Changes to an antibody against an R3H domain-containing protein, worked through in order

The target is the R3H domain-containing protein from Granulicella sp. WH15.

Target sequence: MSKLNNLSNRVVCFLNRVIRQSGLGLEFQVEIERRCDCGCGEDGLLVVFEGPDTDLLLANRSELLTALEHVTAAMLRLPASRRRVLSFDVGSLRAEREQRLYCEAAVAMNLVESTGRMYSFAPMVRRDRHILIHQLEDHGLHAESVGVGWHRHVVVYPSTGLAYGGVGSSPPAESSSGLSSGTSPSLGLT

Starting antibody, heavy then light variable domain, each numbered sequentially along its own chain: VH: EVQLVESGPSLVKPSQTLSLTCSVTGDSVTSNLWNWIRKFPGNKLEFMGYIDKHGFIHYKPSLKSRISITRDTSKNQYFLQLNSVTAEDTATYYCARSALFEDDDTFAMDYWGQGTSVTVSS VL: DIQMTQTTSSLSASLGDGITISCRASQDIDSYLNWYQQKPDGTVKLLIYYTDSLYSGVPSRFSGSGSGTDYSLTISNLEQEDIATYFCQQAYDPSMTFGGGTKLEIK

Structure prediction before any mutation:
Amino acid sequence: MSKLNNLSNRVVCFLNRVIRQSGLGLEFQVEIERRCDCGCGEDGLLVVFEGPDTDLLLANRSELLTALEHVTAAMLRLPASRRRVLSFDVGSLRAEREQRLYCEAAVAMNLVESTGRMYSFAPMVRRDRHILIHQLEDHGLHAESVGVGWHRHVVVYPSTGLAYGGVGSSPPAESSSGLSSGTSPSLGLT
Amino acid sequence: EVQLVESGPSLVKPSQTLSLTCSVTGDSVTSNLWNWIRKFPGNKLEFMGYIDKHGFIHYKPSLKSRISITRDTSKNQYFLQLNSVTAEDTATYYCARSALFEDDDTFAMDYWGQGTSVTVSS
Amino acid sequence: DIQMTQTTSSLSASLGDGITISCRASQDIDSYLNWYQQKPDGTVKLLIYYTDSLYSGVPSRFSGSGSGTDYSLTISNLEQEDIATYFCQQAYDPSMTFGGGTKLEIK
Repeated sequence: MSKLNNLSNRVVCFLNRVIRQSGLGLEFQVEIERRCDCGCGEDGLLVVFEGPDTDLLLANRSELLTALEHVTAAMLRLPASRRRVLSFDVGSLRAEREQRLYCEAAVAMNLVESTGRMYSFAPMVRRDRHILIHQLEDHGLHAESVGVGWHRHVVVYPSTGLAYGGVGSSPPAESSSGLSSGTSPSLGLT
Repeated sequence: EVQLVESGPSLVKPSQTLSLTCSVTGDSVTSNLWNWIRKFPGNKLEFMGYIDKHGFIHYKPSLKSRISITRDTSKNQYFLQLNSVTAEDTATYYCARSALFEDDDTFAMDYWGQGTSVTVSS
Repeated sequence: DIQMTQTTSSLSASLGDGITISCRASQDIDSYLNWYQQKPDGTVKLLIYYTDSLYSGVPSRFSGSGSGTDYSLTISNLEQEDIATYFCQQAYDPSMTFGGGTKLEIK
């Protein structure tokens, strides 16, 4: 707790100085980001930018946002294994991402309910998987992360307890390995 | 303490099926992720495949047409079958457990068996 | 498959010295890299996961570094028990390929 508060204070001081000296129309909020729903992981810091100049952060495939994140991590002297403690985002981009994930969750819930089979999502980063799992569990379905490395993805299970013999949507075939996490059968699967 | 022990034949004839068993104590095959790896005579390690705690399976693509990994939860064992073996399948075969390290969202093989030597020759 | 290259197949060093073992991936693996030690008797142990996270019970004289495609394992204050072959492994792709290994001998 106090280590995150100290880190948060240092991030706030640095970014306020950068914004003041640059004159950019930016504001930000620092949030605690939960790394694991089970409470077994270390929490991180998420910085969310708002304001009229956020388009500058997002320009050129978010070049400035990425650079600012990197410089801030370097100022904090974060080692490679702890670089994920600090993440930067933009409010409009975050809202768009969450809306897409909400729509994907709704489709998956409908498929699980109608077929009685588990559904496998396409691979996604840990932050998105946690958002998606939270949305699915808020609607009473069990969901969890499956797979290895960049193939890690969410699987959602039917409320009937039929969990592991079923198949979900057909993910991209490029990683197919049986009931594989990165490749799930299409919705019309046997 | 987690322990893994490989067992099976030390000699298999070409074109036959290699069948190996990994016996696990100190953990359940329905927890964590369970791998097969082999080490060739030139000391090169090759990942072959895994079965995870949920029963999802991944095979190395080059082996997919002739490999099978299964488990028996009542005996706390998991198995390797490799069909249509040739002399190139001569290797020491290892089973290994991978744990998920949550903070880094990564798997690493934290417990290994001692390995079992398998020779494929007529 | 992602190829993992350890260009140095063997190293020789004296007790108390430090050494660095290199590992290169055929593509960016986003720090998903593990290091393993195989002793002469065949036993294999995890040393480091995710580039620089030290596994429980591993001496602090072992450290890892790197990013992108280039990674290294550093062993300081070499001890007799460090005689082994060292393998890197990527955990970025489910087909978790290993490097070719680096054999360490102490003289």

The structures here are computer models, and the binding outcomes are likewise estimates computed from predicted interfaces; nothing has been measured.

The starting design is the first incumbent. Its heavy Ile57, in the second heavy-chain loop (CDR-H2), only grazes the target's Ser180. How is binding affected by Ile57Tyr? Negatively, by prediction: the variant ranks worse, and the incumbent stays. Tyr57 finds no steady partner on the target, the binder shifts, and light Tyr50 and Asp52 each lose a contact with the target's Ser81. Probably the larger ring disturbs this pose without earning a contact in return.

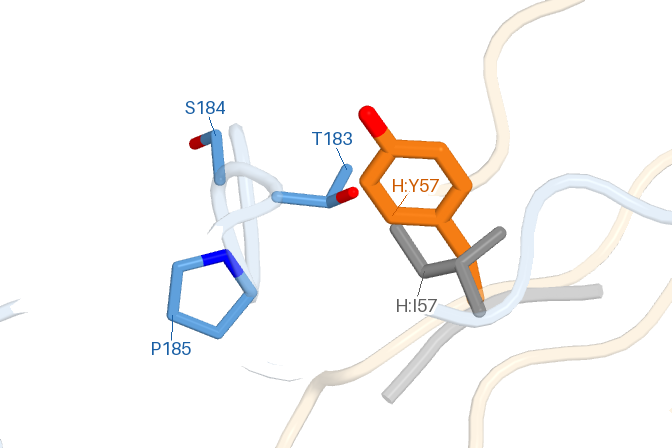
Close-up of heavy Ile57Tyr, old side chain gray and new one orange, near target residues Thr183, Ser184 and Pro185 in blue. The close-ups each come from a single predicted structure, whose polar contacts are dashed; the text goes by what most predictions agree on, which may be fewer bonds.

Next come heavy Phe56Met + light Tyr55Gln + light Tyr92Pro. Phe56, also in CDR-H2, lies against the target's Met118, Val146, Val155 and Leu179. Light Tyr55 has no steady contact, while light Tyr92, in CDR-L3, rests on Trp150 and bonds to it backbone to backbone. Could these changes cost the binder some of its grip on the target? No, the predicted grip stays about as before, and none is carried forward. Met56 moves to Pro171, Gln55 still touches nothing steadily, and Pro92 keeps both links to Trp150. Methionine is greasy too, which may be why its new place is tolerated.

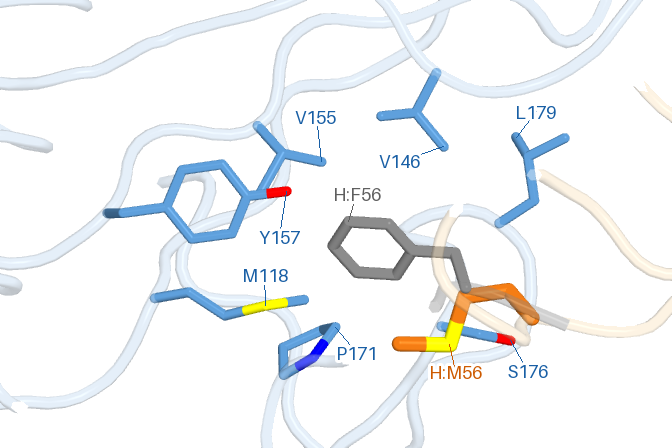
Close-up of heavy Phe56Met, with target residues including Met118, Val146, Val155, Pro171 and Leu179.

Now take heavy Ile57Gln + heavy Glu102Tyr + light Met96Phe. Ile57 still only brushes Ser180. Glu102, in the long third heavy loop (CDR-H3), touches Cys40 and bonds through its backbone to the target's Arg126. Light Met96, in CDR-L3, rests on Val148. In which direction do the changes push binding? Downward, and by a large predicted margin, so the incumbent stays. The model settles on no reliable pose, so there are no contacts to explain the fall or to say which change matters most.

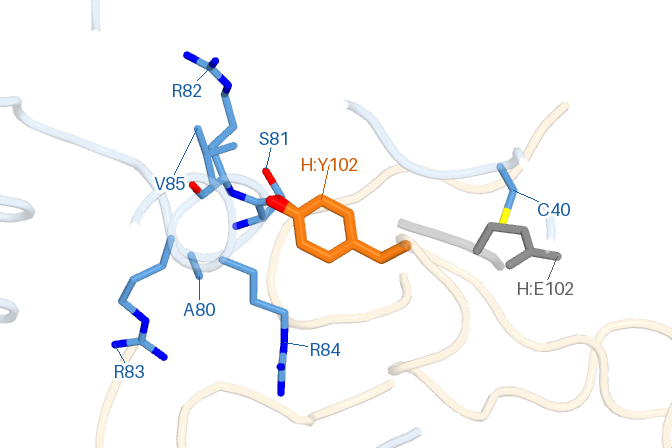
Close-up of heavy Glu102Tyr, with target residues including Cys40, Ala80, Ser81 and Arg84.

Light Tyr92 returns, this time alone, as Tyr92Gly. Its ring rests on the target's Trp150, and its backbone bonds to that residue's backbone. In terms of binding, is this variant an improvement or a regression over the incumbent? An improvement, by prediction, and Gly92 is carried forward. The backbone bond survives without the ring. As the pose shifts, light Ile2 comes to rest on Trp150, heavy Phe56 reaches Tyr157, and heavy Glu102 forms a salt bridge with Arg126. Losing the bulky side chain probably gives the binder room to settle.

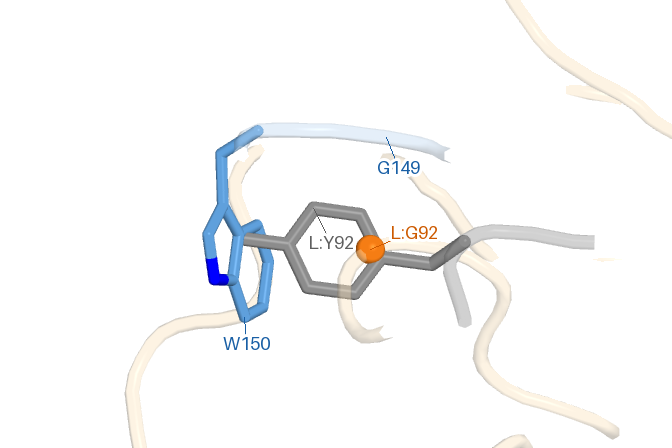
Close-up of light Tyr92Gly beside target residues Gly149 and Trp150.

From this new incumbent, consider heavy Leu33Phe + light Asp52Ser + light Gly92His. Leu33, in CDR-H1, grazes Val148. Asp52, in CDR-L2, hydrogen-bonds to Ser81 and to the backbone of Ala80 and Ser81. Gly92 holds its backbone bond to Trp150. How is binding affected? Negatively, and the predicted drop is large, so all three are dropped. Again no dependable pose emerges, and the contacts cannot say which change is to blame.

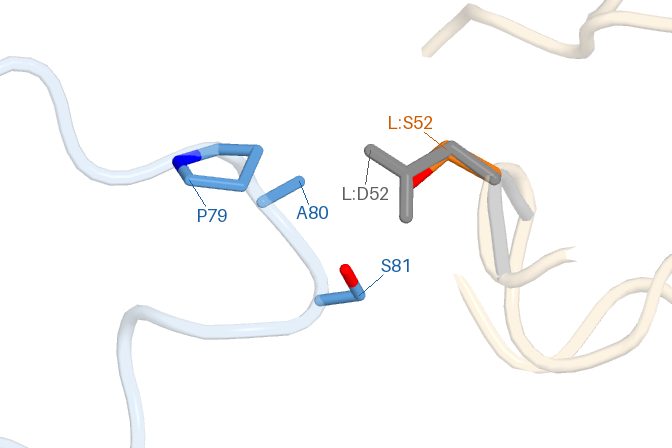
Close-up of light Asp52Ser laid onto the incumbent's pose, with target residues Pro79, Ala80 and Ser81.

Could heavy Phe56Trp + heavy Asp104Val + light Ala91Ile cost the binder some of its grip? Phe56 now lies against Met118, Val146, Val155 and Tyr157; the backbone of Asp104, in CDR-H3, bonds to Arg84; and light Ala91 brushes Val148 and Gly149. No, the modelled grip is about the same, and the incumbent stays. Trp56 keeps most of the greasy contacts and adds a hydrogen bond to Tyr157, Val104 moves to Ser81, and Ile91 still only brushes its neighbors. Heavy Asp103, though, loses its contacts with Glu42. A second large aromatic ring evidently suits the patch around position 56.

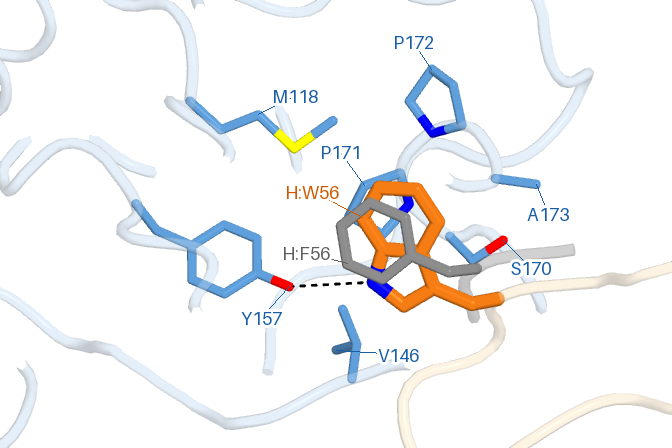
Close-up of heavy Phe56Trp, with target residues including Met118, Val146, Tyr157 and Pro172.

Three neighbors in CDR-H3 change together in heavy Leu100Ile + heavy Asp103Asn + heavy Asp104Pro. Leu100 rests on Arg152. Asp103 bonds to the backbone of Glu42 despite sitting near that residue's like charge, and the backbone of Asp104 bonds to Arg84. In which direction do they push binding? Downward, the prediction says, and none is kept. Ile100 merely skims Cys40 and Arg152, Asn103 turns to Arg35, and Pro104 loses the bond to Arg84. Proline has no backbone hydrogen to offer, and weaker anchoring here may contribute, but the three effects cannot be separated.

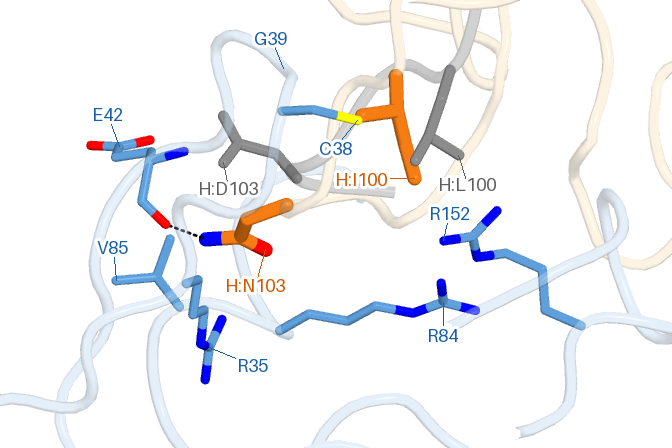
Close-up of heavy Asp103Asn and Leu100Ile, with target residues including Arg35, Glu42, Arg84 and Arg152.

Next are heavy Gly55Leu + heavy Ile57Thr + heavy Leu100Trp. In the incumbent neither Gly55 nor Ile57 has a steady target contact, while Leu100 rests on Arg152. In terms of binding, is this variant an improvement or a regression? A regression, by prediction, and the incumbent stands. Leu55 grazes Ser180, Thr57 touches nothing steadily, and Trp100 stays on Arg152. Elsewhere Phe56 leaves Val155 and Tyr157, and Glu102 loses its salt bridge with Arg126. Those losses may outweigh the few new contacts, though no single change can be held responsible.

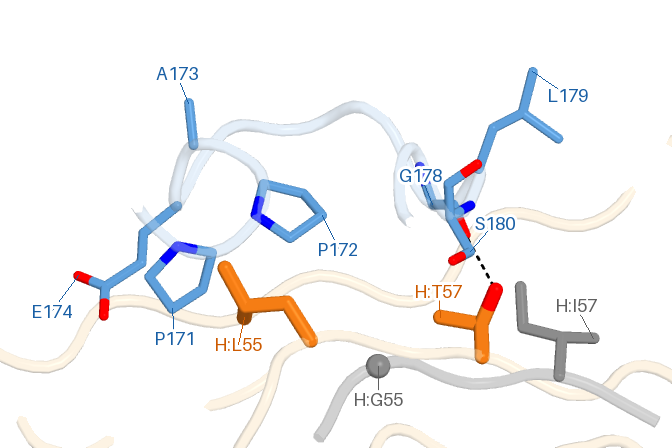
Close-up of heavy Ile57Thr and Gly55Leu, with target residues including Pro171, Pro172, Leu179 and Ser180.

How is binding affected by heavy Ile57Tyr + heavy Glu102Gly + heavy Asp104Ser? Ile57 has no steady contact, Glu102 holds Arg126 by a salt bridge and a backbone bond, and the backbone of Asp104 bonds to Arg84. Positively, by prediction, and all three changes are carried forward. In a shifted pose, Tyr57 now lies along Ser177, Gly178, Leu179 and Ser180 and bonds backbone to backbone with Gly178. Gly102 and Ser104 make only light contact. The new CDR-H2 contacts may repay what CDR-H3 gives up, but the changes are not tested singly from this incumbent.

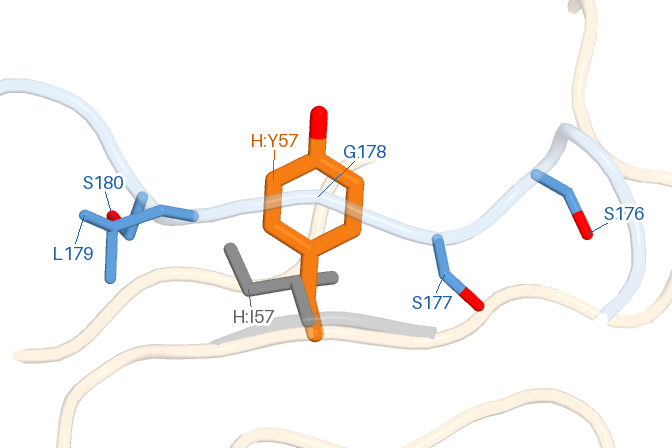
Close-up of heavy Ile57Tyr, the old binder laid onto the new pose, with target residues Ser176 to Ser180.

Could heavy Phe101Tyr, a lone change in CDR-H3, cost the binder some of its grip? Phe101 only skims the target's Cys40. No, the predicted grip stays much as before, and the incumbent is unchanged. Tyr101 has no steady contact, and heavy Lys64 leaves Ser176. A side chain with so little contact probably has little to lose.

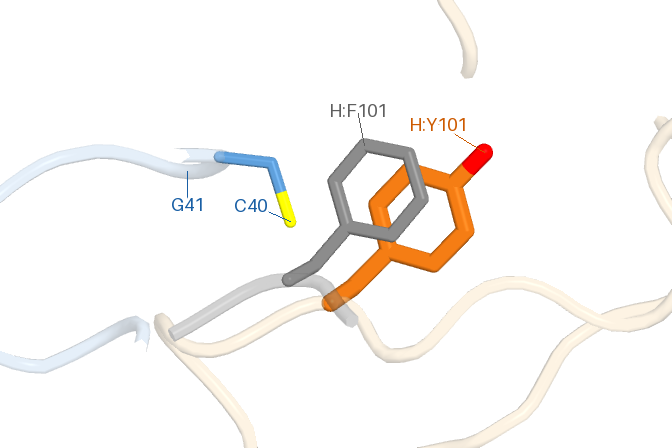
Close-up of heavy Phe101Tyr near target residues Cys40 and Gly41.

Now heavy Phe56His + heavy Gly102Glu + light Gly92Tyr, the last two restoring earlier residues. Phe56 rests on Met118, Val146, Val155 and Leu179; Gly102 brushes Arg35, Cys36, Gly41 and Arg126; light Gly92 keeps its backbone bond to Trp150. In which direction do they push binding? Downward, with a large predicted loss, and the incumbent stays. His56 barely reaches Met118 and Gly182. Glu102 regains Cys40 and a backbone bond to Arg126, and Tyr92 regains its contact with Trp150, yet Tyr57 loses its bond to Gly178. Histidine is more polar than phenylalanine, a likely poor match for the greasy patch, though the changes are not separated.

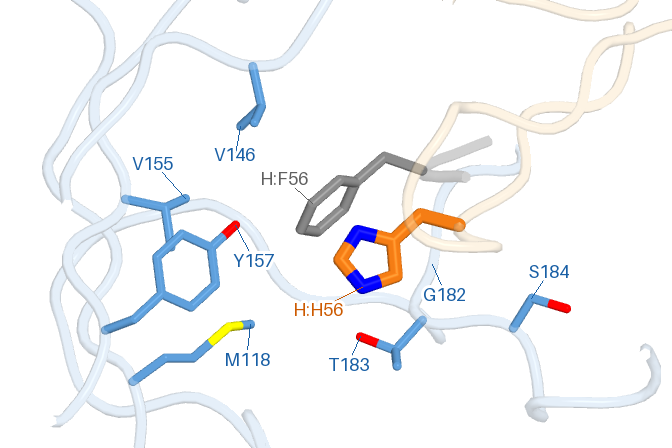
Close-up of heavy Phe56His, with target residues including Met118, Val146, Val155 and Gly182.

Is the variant with heavy Tyr59Arg + heavy Ser104Arg + light Ser53Pro an improvement or a regression? Tyr59, in CDR-H2, bonds through its backbone to Ser176, Ser104 grazes Arg84, and light Ser53, in CDR-L2, hydrogen-bonds to Arg84. A regression, by prediction, so none is kept. Arg59 gains a salt bridge with Glu174 and Arg104 bonds to the backbone of Ser81, but Pro53 has no steady contact, and Phe56 leaves Leu179. Arg104 also brings positive charge to an arginine-rich neighborhood, which may count against it.

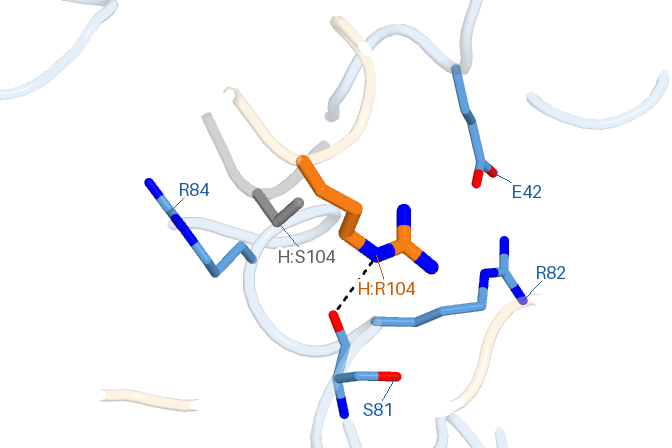
Close-up of heavy Ser104Arg, with target residues Glu42, Ser81, Arg82 and Arg84.

How is binding affected by heavy Tyr57Ile + heavy Gly102Asp + light Gly92Tyr? Tyr57 lies along Ser177 to Ser180 with its backbone bond to Gly178, Gly102 brushes Arg126 and its neighbors, and light Gly92 bonds to Trp150. Negatively, the model suggests, and the incumbent holds. Ile57 has no steady contact, Asp102 bonds to Arg126 through its backbone, and Tyr92 again rests on Trp150. Losing the Tyr57 contacts is a plausible part of the cost, but only a part that this combination cannot isolate.

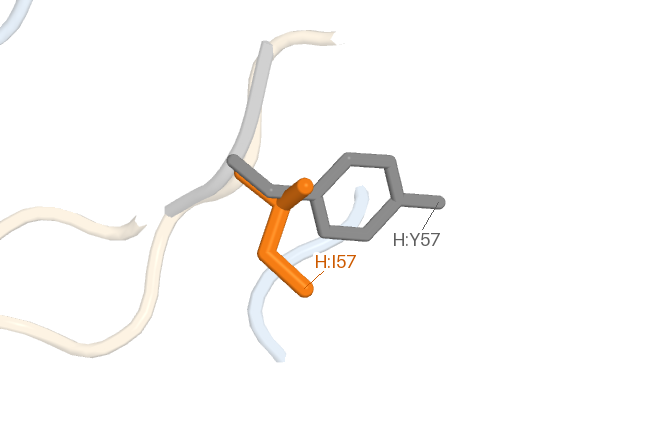
Close-up of heavy Tyr57Ile, the old binder laid onto the new pose, with no target residue close enough to be drawn.

Heavy Asn32, in CDR-H1, just grazes the target's Cys38. Could Asn32His cost the binder some of its grip? No, the predicted grip is about the same, and the change is not adopted. His32 has no steady contact, while heavy Phe107 gains one with Arg152. The position seems too marginal to matter much by itself.

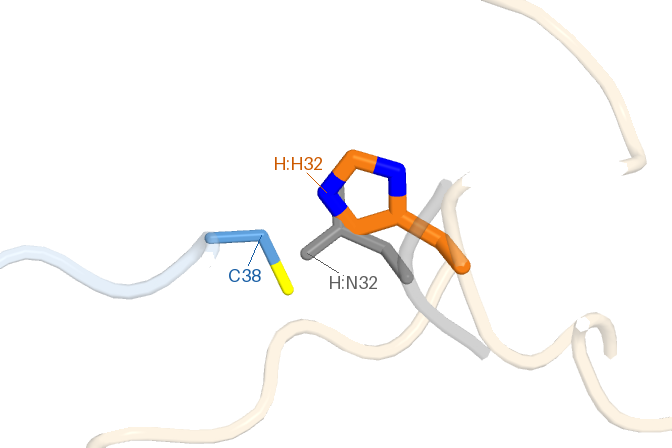
Close-up of heavy Asn32His near target residue Cys38.

In which direction do heavy Phe56Arg + heavy Asp103His + heavy Asp105Val push binding? Phe56 fills its greasy patch, Asp103 grazes Arg35, Gly41, Glu42 and Arg84, and Asp105 forms salt bridges with Arg129 and Arg152. Downward, and far, by prediction; the incumbent stays. No trustworthy pose is found, but valine cannot form the salt bridges of Asp105, and arginine brings charge to a greasy patch. Either could contribute.

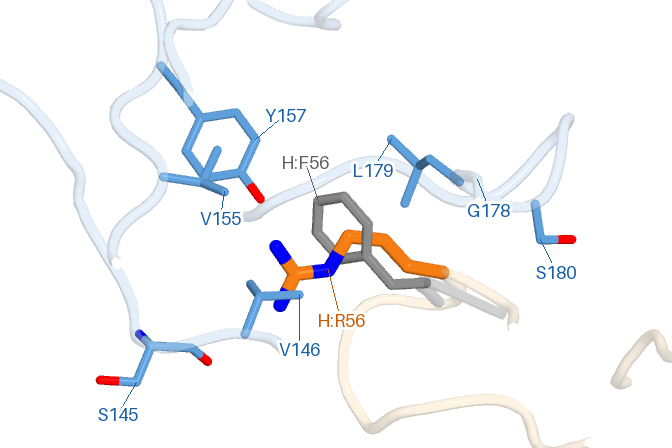
Close-up of heavy Phe56Arg laid onto the incumbent's pose, with target residues including Val146, Val155, Tyr157 and Leu179.

Last, heavy Asn32His + heavy Phe101Tyr + light Asp52Leu. Asn32 and Phe101 graze Cys38 and Cys40, while light Asp52 forms a salt bridge with Arg84. Is this variant an improvement or a regression? An improvement, by prediction, and all three are carried forward. His32 still lacks a steady contact, Tyr101 now rests on Cys40, and Leu52 lies against Ala80 and Ser81. The two heavy-chain changes do little when made alone, so Leu52 may supply much of the gain, unless the three work together.

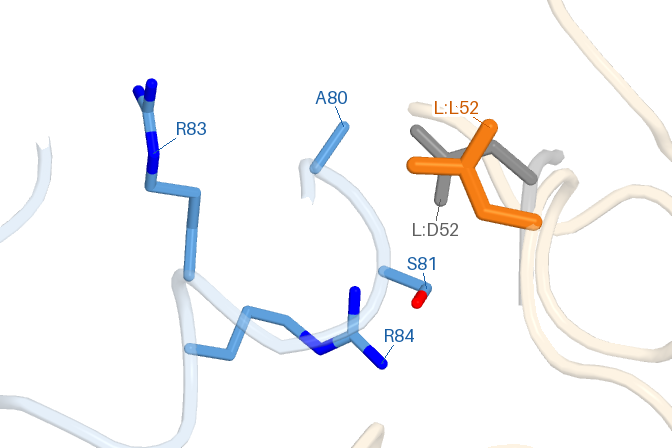
Close-up of light Asp52Leu, with target residues Ala80, Ser81, Arg83 and Arg84.

This last variant is the overall best, predicted to bind far better than the starting design.

Final antibody, heavy then light variable domain: VH: EVQLVESGPSLVKPSQTLSLTCSVTGDSVTSHLWNWIRKFPGNKLEFMGYIDKHGFYHYKPSLKSRISITRDTSKNQYFLQLNSVTAEDTATYYCARSALYGDSDTFAMDYWGQGTSVTVSS VL: DIQMTQTTSSLSASLGDGITISCRASQDIDSYLNWYQQKPDGTVKLLIYYTLSLYSGVPSRFSGSGSGTDYSLTISNLEQEDIATYFCQQAGDPSMTFGGGTKLEIK

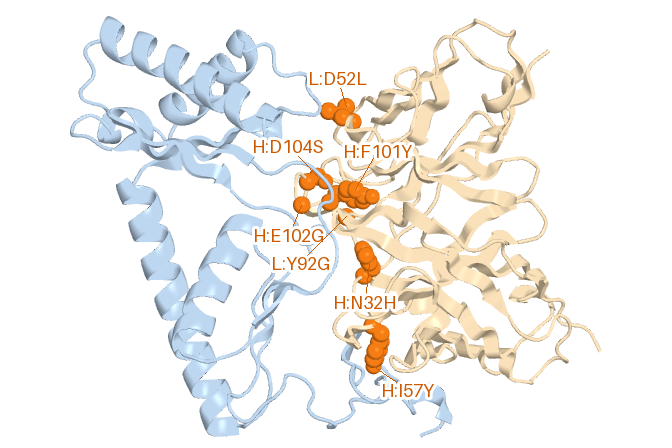
The whole final complex, target pale blue and binder pale orange, with the side chains that differ from the start as orange spheres.

What does this target want from a binder? The predictions favor a large, greasy side chain at heavy 56, against Met118, Val146, Val155 and Tyr157. Phenylalanine stays throughout, tryptophan and methionine appear in variants that hold level, and histidine and arginine appear only in steep losses. Around Val148, heavy Tyr50 and Phe107 with light Pro94 and Met96 form a second greasy contact.

The target's Arg129 and Arg152 call for negative charge, which heavy Asp105 supplies; its one replacement, by valine, comes in a group that falls far. At light 92, glycine is the clearest lesson, because it gains alone: the backbone bond to Trp150 is enough, and the variants that put a larger side chain back all lose, though always alongside other changes.

Other advice is more tentative. Tyrosine at heavy 57 depends on its surroundings, losing alone at the start but winning later in company; in the final model it rests on Pro171 and Pro172. Leucine at light 52 suits Ala80 and Ser81, again in company. Glycine at heavy 102 belongs to a winning group, and acids put back there appear in losing ones. The predictions advise against polar or charged groups in the greasy patch, and against giving up the acid that meets the arginines.